Nanobody variants against mutator protein MutT4

A leucine in the C-terminal loop of mutator protein MutT4 is the landmark of this site. Just before it in the chain comes a short helix, and nearby strands and loops supply a cluster of hydrophobic side chains.

Target sequence: MNQVVRVGVAVIVMHDNKILLGERIGAHGANTWATPGGHLEFGETVEQCAVREVAEETGLTVTNIRKLDFTNDIFSAENKHYITLYVRAKYEGGEPVNKEPNKCLQWRWCDINNLPSPLFTSLKNYLTQGVLPTQD

Starting nanobody: QLQLVESGGGLVQAGGSMRLSCAASRNIDFIVMGWHRQAPGKQRELVAKIILDSTDYADSVKGRFTISRDNTKNTVYLQMNSLKVEDTAVYYCAAYNLLLLEIYWGQGTQVTVSS

The predicted pose of the binder on its target:
């Protein structure tokens, strides 16, 4: 059996005091709330991945990708292991469209002071690191 | 906007104890909360921080100070024991929002430790 560590990109899209979160369904992390994101593909930059995943999942256009921090996400029950690269992206307007209904039940602008529960493990890990990203 | 109000400061003798409180105006469940202090003529320094069950302390206060939180009251506490004169400072509550990349500060509370 070949166990591998995957690299994911998670995209923080903010509008005012709200973060764009999706309610996951199906396979990994079902019934939790996560940012848009996905696997970093071979030959792809982190910025390209961020823009691509947001567009593929929500139809939104984002720009000005800012690298923040990463999480080391070990999912023992699913036998999965991710390094997840967290980035912030500039929201360019528009309403999200659920373009992957087999993987996501809905997209929602969630108030950062009242986040939905439960959060996807990777997002919880990011929020609980206790270190602010360095300012670039 | 998240507002932070500190209380509990004052004058205390060396070796004594004091408890600071920081009331937040909104939910702090996924916000990193911390206490900083600024002594006269020195830079503001992190004293302690807490997120969920995870805490971290400056070496100078380890074993003497304890940070805790009560999320039902949106309040963070700093229990300060075995106080020393060098602990004299203005103590600031801080909230670090990793989603907004912002730091929110309280107005500060003076702690004075007399010998």
């Amino acid at each position: 059996m070949n166990q591998v560590v995957r690299v994911g990109v998670a995209v923080i899209v903010m509008h005012d005091n709200k973060i764009l979160l999706g309610e996951r369904i199906g396979a990994h992390g079902a019934n939790t709330w996560a940012t848009p994101g996905g696997h970093l593909e071979f030959g792809e930059t982190v910025e390209q991945c961020a823009v691509r995943e947001v567009a593929e999942e929500t139809g939104l256009t984002v720009t000005n990708i800012r690298k923040l921090d990463f999480t080391n996400d070990i999912f023992s029950a699913e036998n999965k292991h991710y390094i997840t690269l967290y980035v912030r992206a500039k929201y360019e307007g528009g309403e999200p469209v659920n373009k992957e209904p087999n993987k996501c039940l809905q997209w929602r602008w969630c108030d950062i002071n009242n986040l939905p529960s439960p959060l996807f493990t990777s997002l919880k890990n990011y929020l609980t690191q206790g270190v602010l990203p360095t300012q670039d | 906007q998240l507002q932070l109000v500190e209380s509990g400061g004052g004058l205390v003798q060396a070796g004594g104890s004091m408890r600071l409180s920081c009331a937040a105006s909104r939910n702090i469940d996924f916000i990193v909360m911390g206490w900083h202090r600024q002594a006269p003529g020195k830079q503001r320094e992190l004293v302690a921080k807490i997120i969920l069950d995870s805490t971290d302390y400056a070496d100078s206060v380890k074993g003497r100070f304890t940070i805790s939180r009560d999320n039902t009251k949106n309040t963070v506490y700093l229990q300060m024991n075995s106080l020393k004169v060098e602990d004299t400072a203005v103590y600031y509550c801080a909230a670090y929002n990793l989603l907004l990349l912002e730091i929110y500060w309280g107005q500060g509370t003076q702690v004075t430790v007399s010998s």

Every structure and effect on binding described here is computed rather than measured. Both chains are numbered sequentially, without an antibody scheme. Each mutant is made from the working design, the best one so far.

1. With Val32→Leu in CDR1 and Leu98→Trp in CDR3, the binder is predicted to rank below the starting design, which we keep. Binder Leu98 hydrogen-bonds through its backbone to target Tyr126 and lies against Tyr126, Leu127 and Leu132, while binder Val32 only grazes the site. The mutant cannot be placed reliably, so crowding by the larger side chains is just a guess.

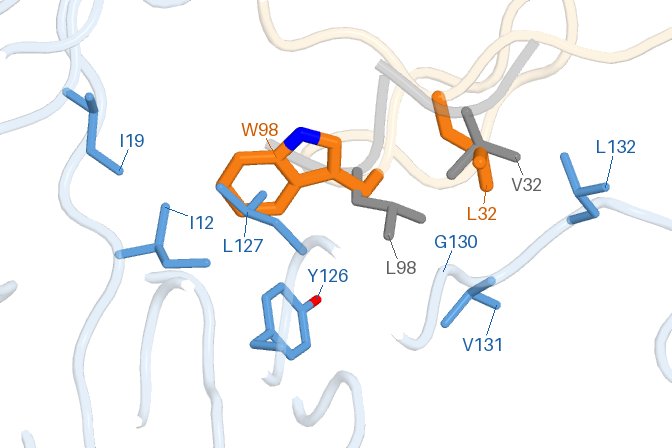
Leu98→Trp and Val32→Leu, old side chains gray and new ones orange, with target residues including Tyr126, Leu127 and Leu132 in blue. The close-ups each come from a single predicted structure, whose polar contacts are dashed; the discussion ignores those that don't recur across predictions.

2. Leu98→Met alone is expected to leave the binder far better able to bind. Methionine keeps the leucine's contacts and adds target Gly130, perhaps because an unbranched, flexible chain fits the end of the helix better. Elsewhere, binder Asp53 gains a salt bridge to target Lys124, and binder Ser54 and Ile103 reach target Thr128 and Thr134, respectively. This becomes the working design.

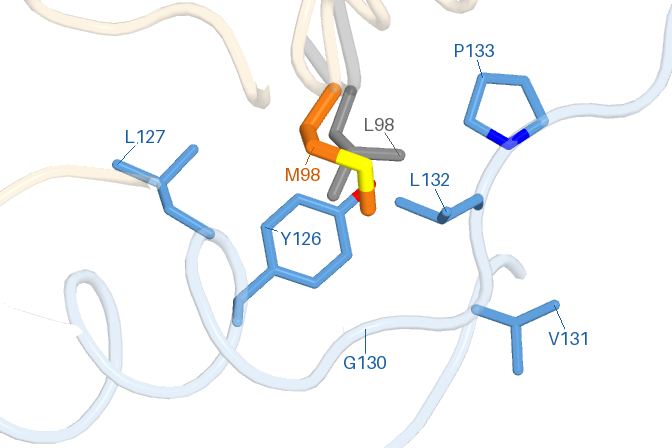
Leu98→Met beside target Tyr126, Leu127, Gly130 and Leu132.

3. Together, Phe30→Tyr, Val32→Ile and Leu52→Glu make predicted binding far weaker. In CDR2, Leu52 rests on Lys124 and Thr128 of the target helix. Glutamate forms a salt bridge to that lysine, but binder Asp53 loses its own, and binder residue 32 shifts from target Leu132 to Thr128. Giving up hydrophobic cover for a replacement salt bridge may be costly, though no mutation is isolated. We keep none.

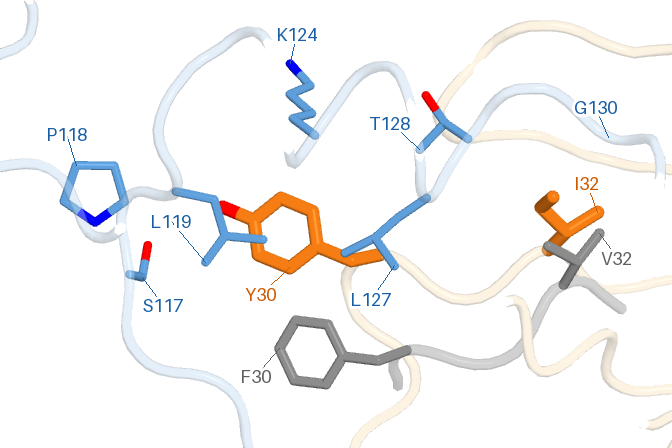
Phe30→Tyr and Val32→Ile near target Leu119, Lys124, Leu127 and Thr128.

4. After Phe30→Tyr, Ile31→Tyr and Val32→Ile, all in CDR1, modelled binding improves. Tyr30 adds target Leu127 to its contacts with Leu115 and Leu119. Tyr31 hydrogen-bonds to target Asn113, where isoleucine had no stable partner, and Ile32 covers target Gly130 as well as Leu132. All three carry forward. Two are shared with mutant 3, so its deficit presumably reflects Glu52, the absence of Tyr31, or both.

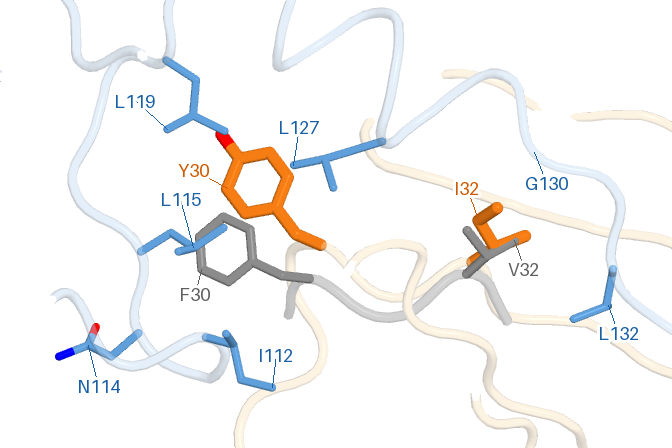
Phe30→Tyr and Val32→Ile with target Leu115, Leu119, Leu127, Gly130 and Leu132.

5. Lys49→Ser in CDR2 with Asn97→Ser in CDR3 is predicted to help. Position 49 trades a hydrogen bond to the target's Gly130 backbone for contact with Leu132, while binder residue 97 remains peripheral. Binder Leu46, Ile32 and Asn27 gain contacts with target Leu132, Val131 and Asn113, respectively. The smaller side chains may allow closer seating, though their contributions cannot be separated. Both join the working design.

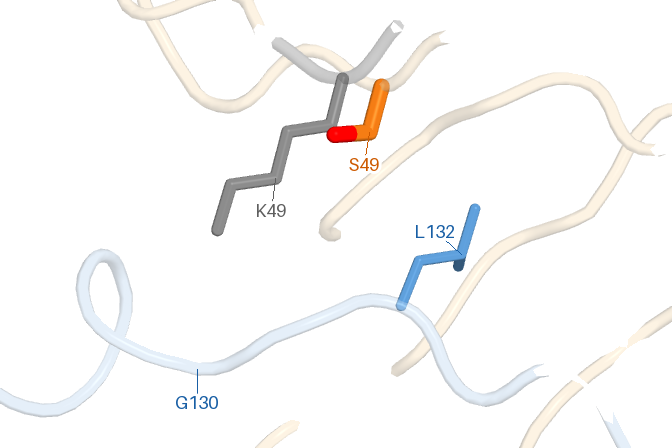
Lys49→Ser beside target Gly130 and Leu132.

6. For computed binding, Tyr30→Met with Ala95→Ile is harmful, and both are dropped. Met30 holds target Leu115 and Leu127 but loses Leu119, and the backbone hydrogen bond from binder Asn27 to target Asn113 disappears. Either side chain at CDR3 position 95 merely brushes target Leu132, so the visible losses lie in CDR1.

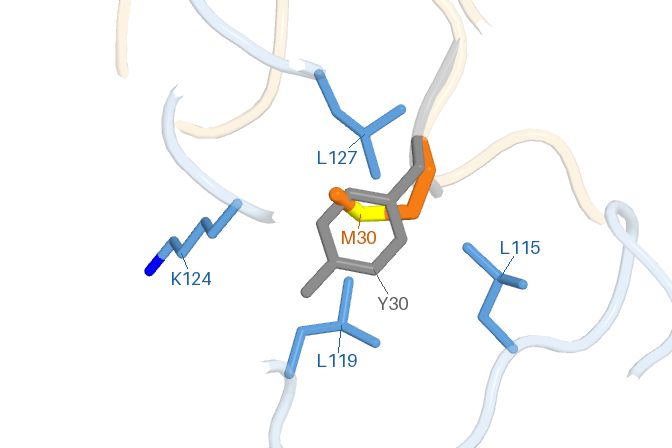
Tyr30→Met among target Leu115, Leu119, Lys124 and Leu127.

7. With Tyr31→Pro, the binder is predicted to rank far below the working design, which stands. The tyrosine's hydrogen bond and packing with target Asn113 vanish, and binder Asn27 stops packing there too. Proline offers no hydrogen-bond donor and may also distort CDR1.

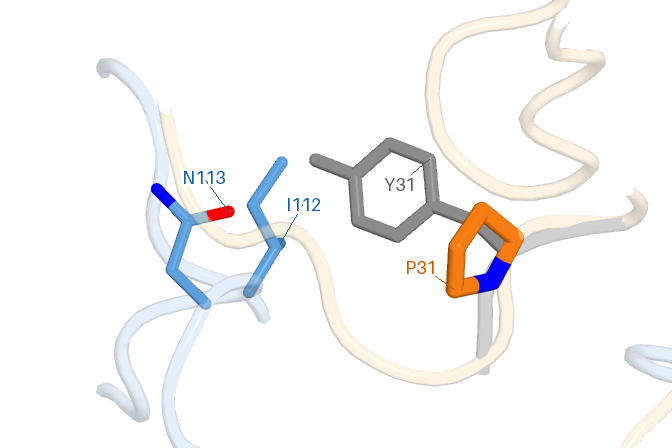
Tyr31→Pro beside target Ile112 and Asn113.

8. Gly34→Met is expected to leave the binder less able to bind, so glycine stays. Methionine reaches target Leu132, which glycine hardly meets, but the binder's framework His36 loses both that leucine and its hydrogen bond to the target's Pro133 backbone. Binder Ile32 also loses target Val131. The added side chain probably takes up room the target loop needs.

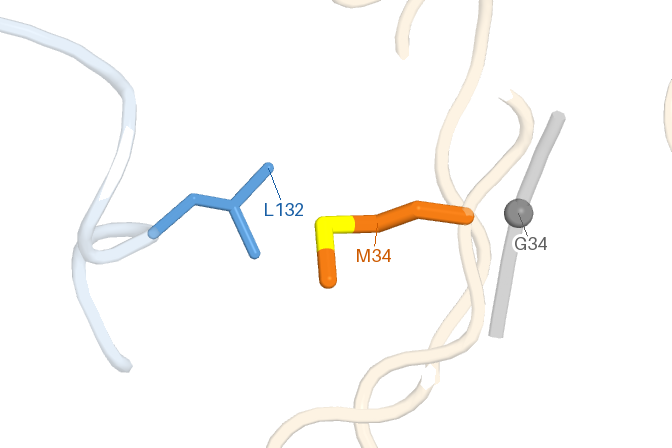
Gly34→Met next to target Leu132.

9. Tyr31→Ser leaves the nanobody binding less tightly in the prediction and is set aside. Serine finds no lasting partner, and target Asn113 loses its hydrogen bonds to binder residues 27 and 31. A hydroxyl alone seems insufficient without the ring's reach and packing surface.

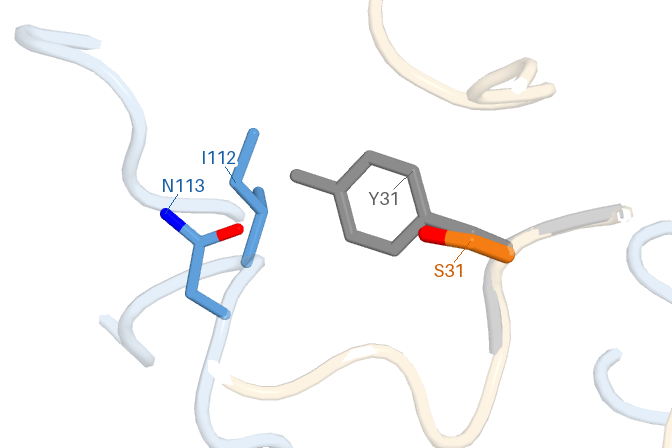
Tyr31→Ser beside target Ile112 and Asn113.

10. After Tyr30→Met alone, modelled binding deteriorates, so tyrosine stays. Of the target leucines under the ring, methionine retains only Leu115, and binder Asn27 and Tyr31 each loosen their hold on target Asn113. The ring probably both spans the patch and braces CDR1. This mutation could account for mutant 6 without any contribution from Ile95.

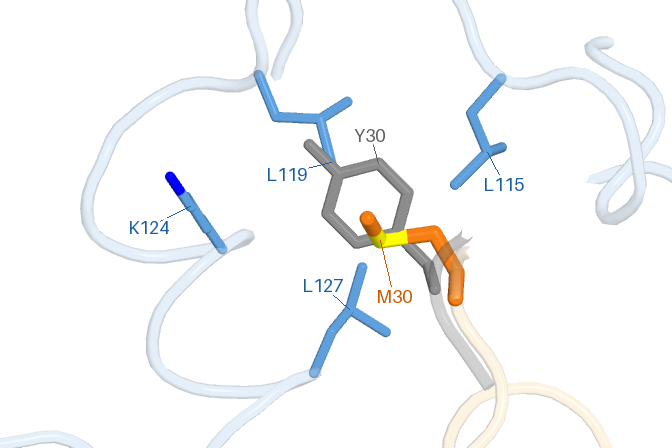
Tyr30→Met with target Leu115, Leu119, Lys124 and Leu127.

11. Combining Gly34→Tyr, Met98→Ile and Leu99→Tyr is predicted to hurt badly, and none is kept. In the working design, Leu99 sits in a target pocket formed by Ile12, Met14, Ile19, Ile112 and Leu127. A buried hydroxyl there, or bulk at binder position 34, could be unfavorable, but the mutant has no trustworthy pose from which to judge.

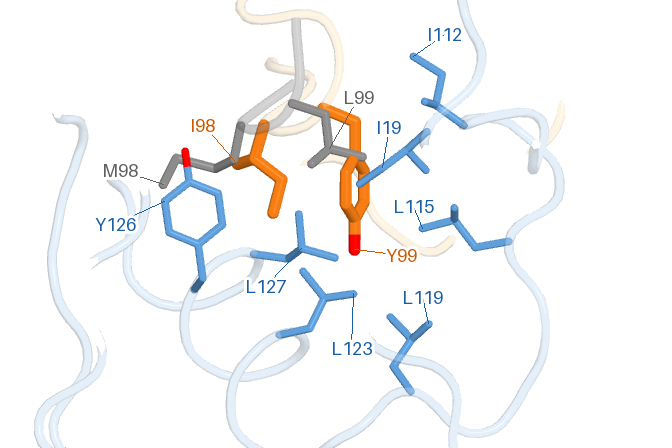
Leu99→Tyr and Met98→Ile, laid onto the working design's pose, near target Ile19, Ile112, Tyr126 and Leu127.

12. For computed binding, the set Ile32→Val, Met98→Arg and Ile103→Asp is detrimental. Arginine gains a salt bridge to target Asp69 and a hydrogen bond to the Tyr126 backbone. However, binder residues 32 and 98 both lose target Gly130, and CDR3 residue 103 leaves target Pro133. The new polar contacts apparently do not repay the lost packing, and the working design stands.

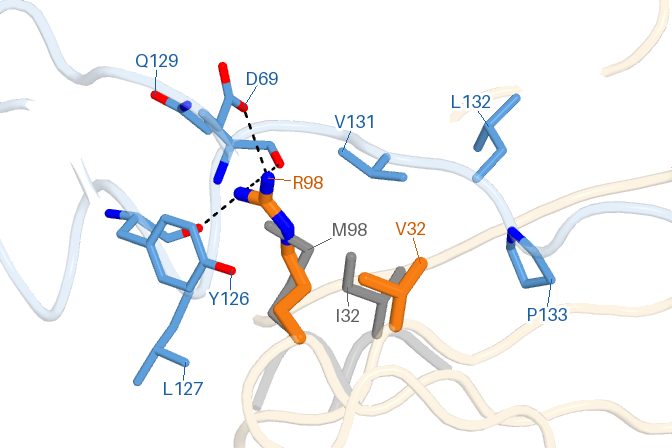
Met98→Arg and Ile32→Val with target Asp69, Tyr126, Val131 and Leu132.

13. With Ile32→Leu, Met98→Leu and Ile103→Ser, the binder is predicted to rank far below the working design, and all are dropped. Both leucines keep their predecessors' partners, but Ser103 gives up target Pro133, binder Ser49 leaves target Leu132, and binder Asn27 loses its hydrogen bond. These contacts hardly explain so large a fall, although mutant 2 suggests that returning to Leu98 contributes.

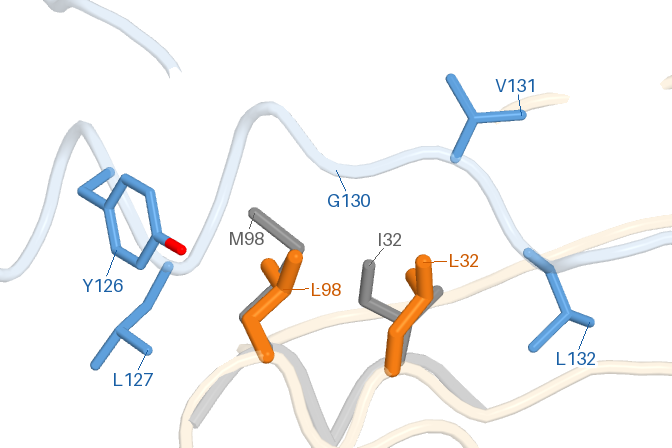
Met98→Leu and Ile32→Leu beside target Tyr126, Leu127, Gly130, Val131 and Leu132.

14. Tyr31→Arg with Leu99→Phe is expected to leave the binder less able to bind, and neither is retained. Phenylalanine keeps the pocket contacts and adds target Leu115 and Leu123. Arginine still hydrogen-bonds to target Asn113 but no longer lies against it, and binder Arg26 and Asn27 lose interactions there. The cost could come from a loosened CDR1, an overfilled pocket, or both.

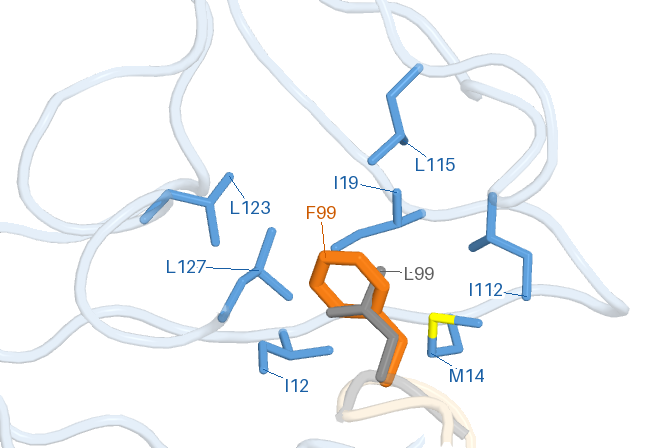
Leu99→Phe among target Ile12, Met14, Ile19, Ile112, Leu115, Leu123 and Leu127.

15. Ile51→Gly with Leu101→Glu makes predicted binding weaker, so the working design is unchanged. In CDR3, Glu101 forms salt bridges to target Arg66 and Arg88, where leucine made only glancing contact with the site. But Gly51 gives up CDR2 packing against target Thr128, and binder Asn27 and Tyr31 lose contacts with target Asn113. Those losses may outweigh the charge pairing, which is not tested alone.

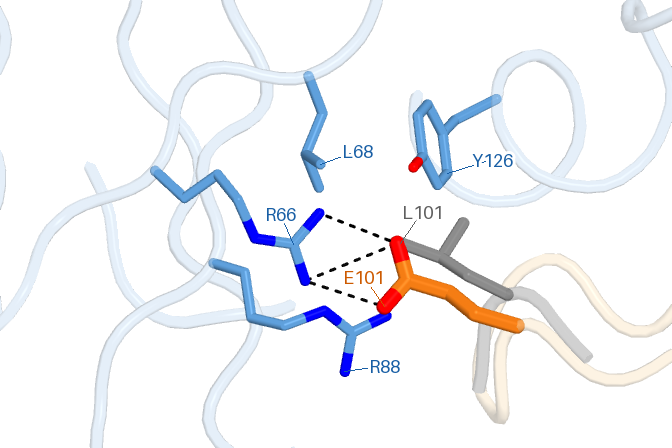
Leu101→Glu near target Arg66, Leu68, Arg88 and Tyr126.

The best design overall is mutant 5, carrying Phe30→Tyr, Ile31→Tyr, Val32→Ile, Lys49→Ser, Asn97→Ser and Leu98→Met. It is predicted to bind far better than the start, with a confidently modelled interface.

Final sequence: QLQLVESGGGLVQAGGSMRLSCAASRNIDYYIMGWHRQAPGKQRELVASIILDSTDYADSVKGRFTISRDNTKNTVYLQMNSLKVEDTAVYYCAAYSMLLLEIYWGQGTQVTVSS

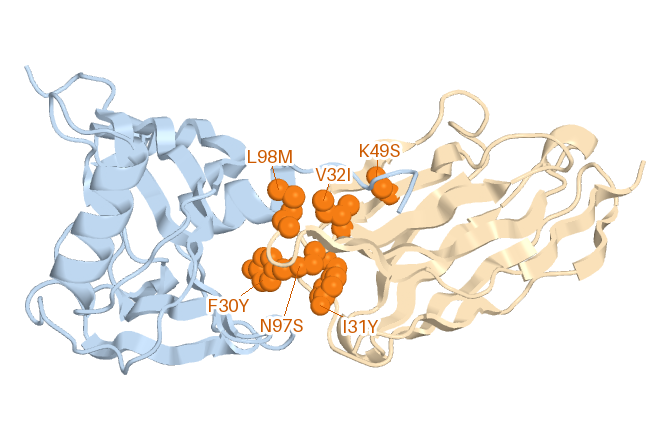
The whole final complex, with the target pale blue, the binder pale orange and side chains that differ from the start as orange spheres.

Against MutT4, the predictions favor a largely hydrophobic interface with a polar anchor at target Asn113. In CDR3, they prefer flexible Met98 against the end of the target helix, the clearest single gain, and retain Leu99 in the hydrophobic pocket, its backbone bonded to target Arg88. In CDR1, they favor aromatic Tyr30 across the target's leucine patch and Tyr31 reaching target Asn113. Target Leu132 is accommodated by binder Ile32, His36 and Leu46, with small residues at 34 and 49.

The predictions argue against bulk at binder position 34 and against removing the rings at 30 or 31. On the weaker evidence of combined mutations, they also favor keeping aliphatic side chains at 51, 52, 99 and 103, and avoiding salt bridges that come at the expense of packing.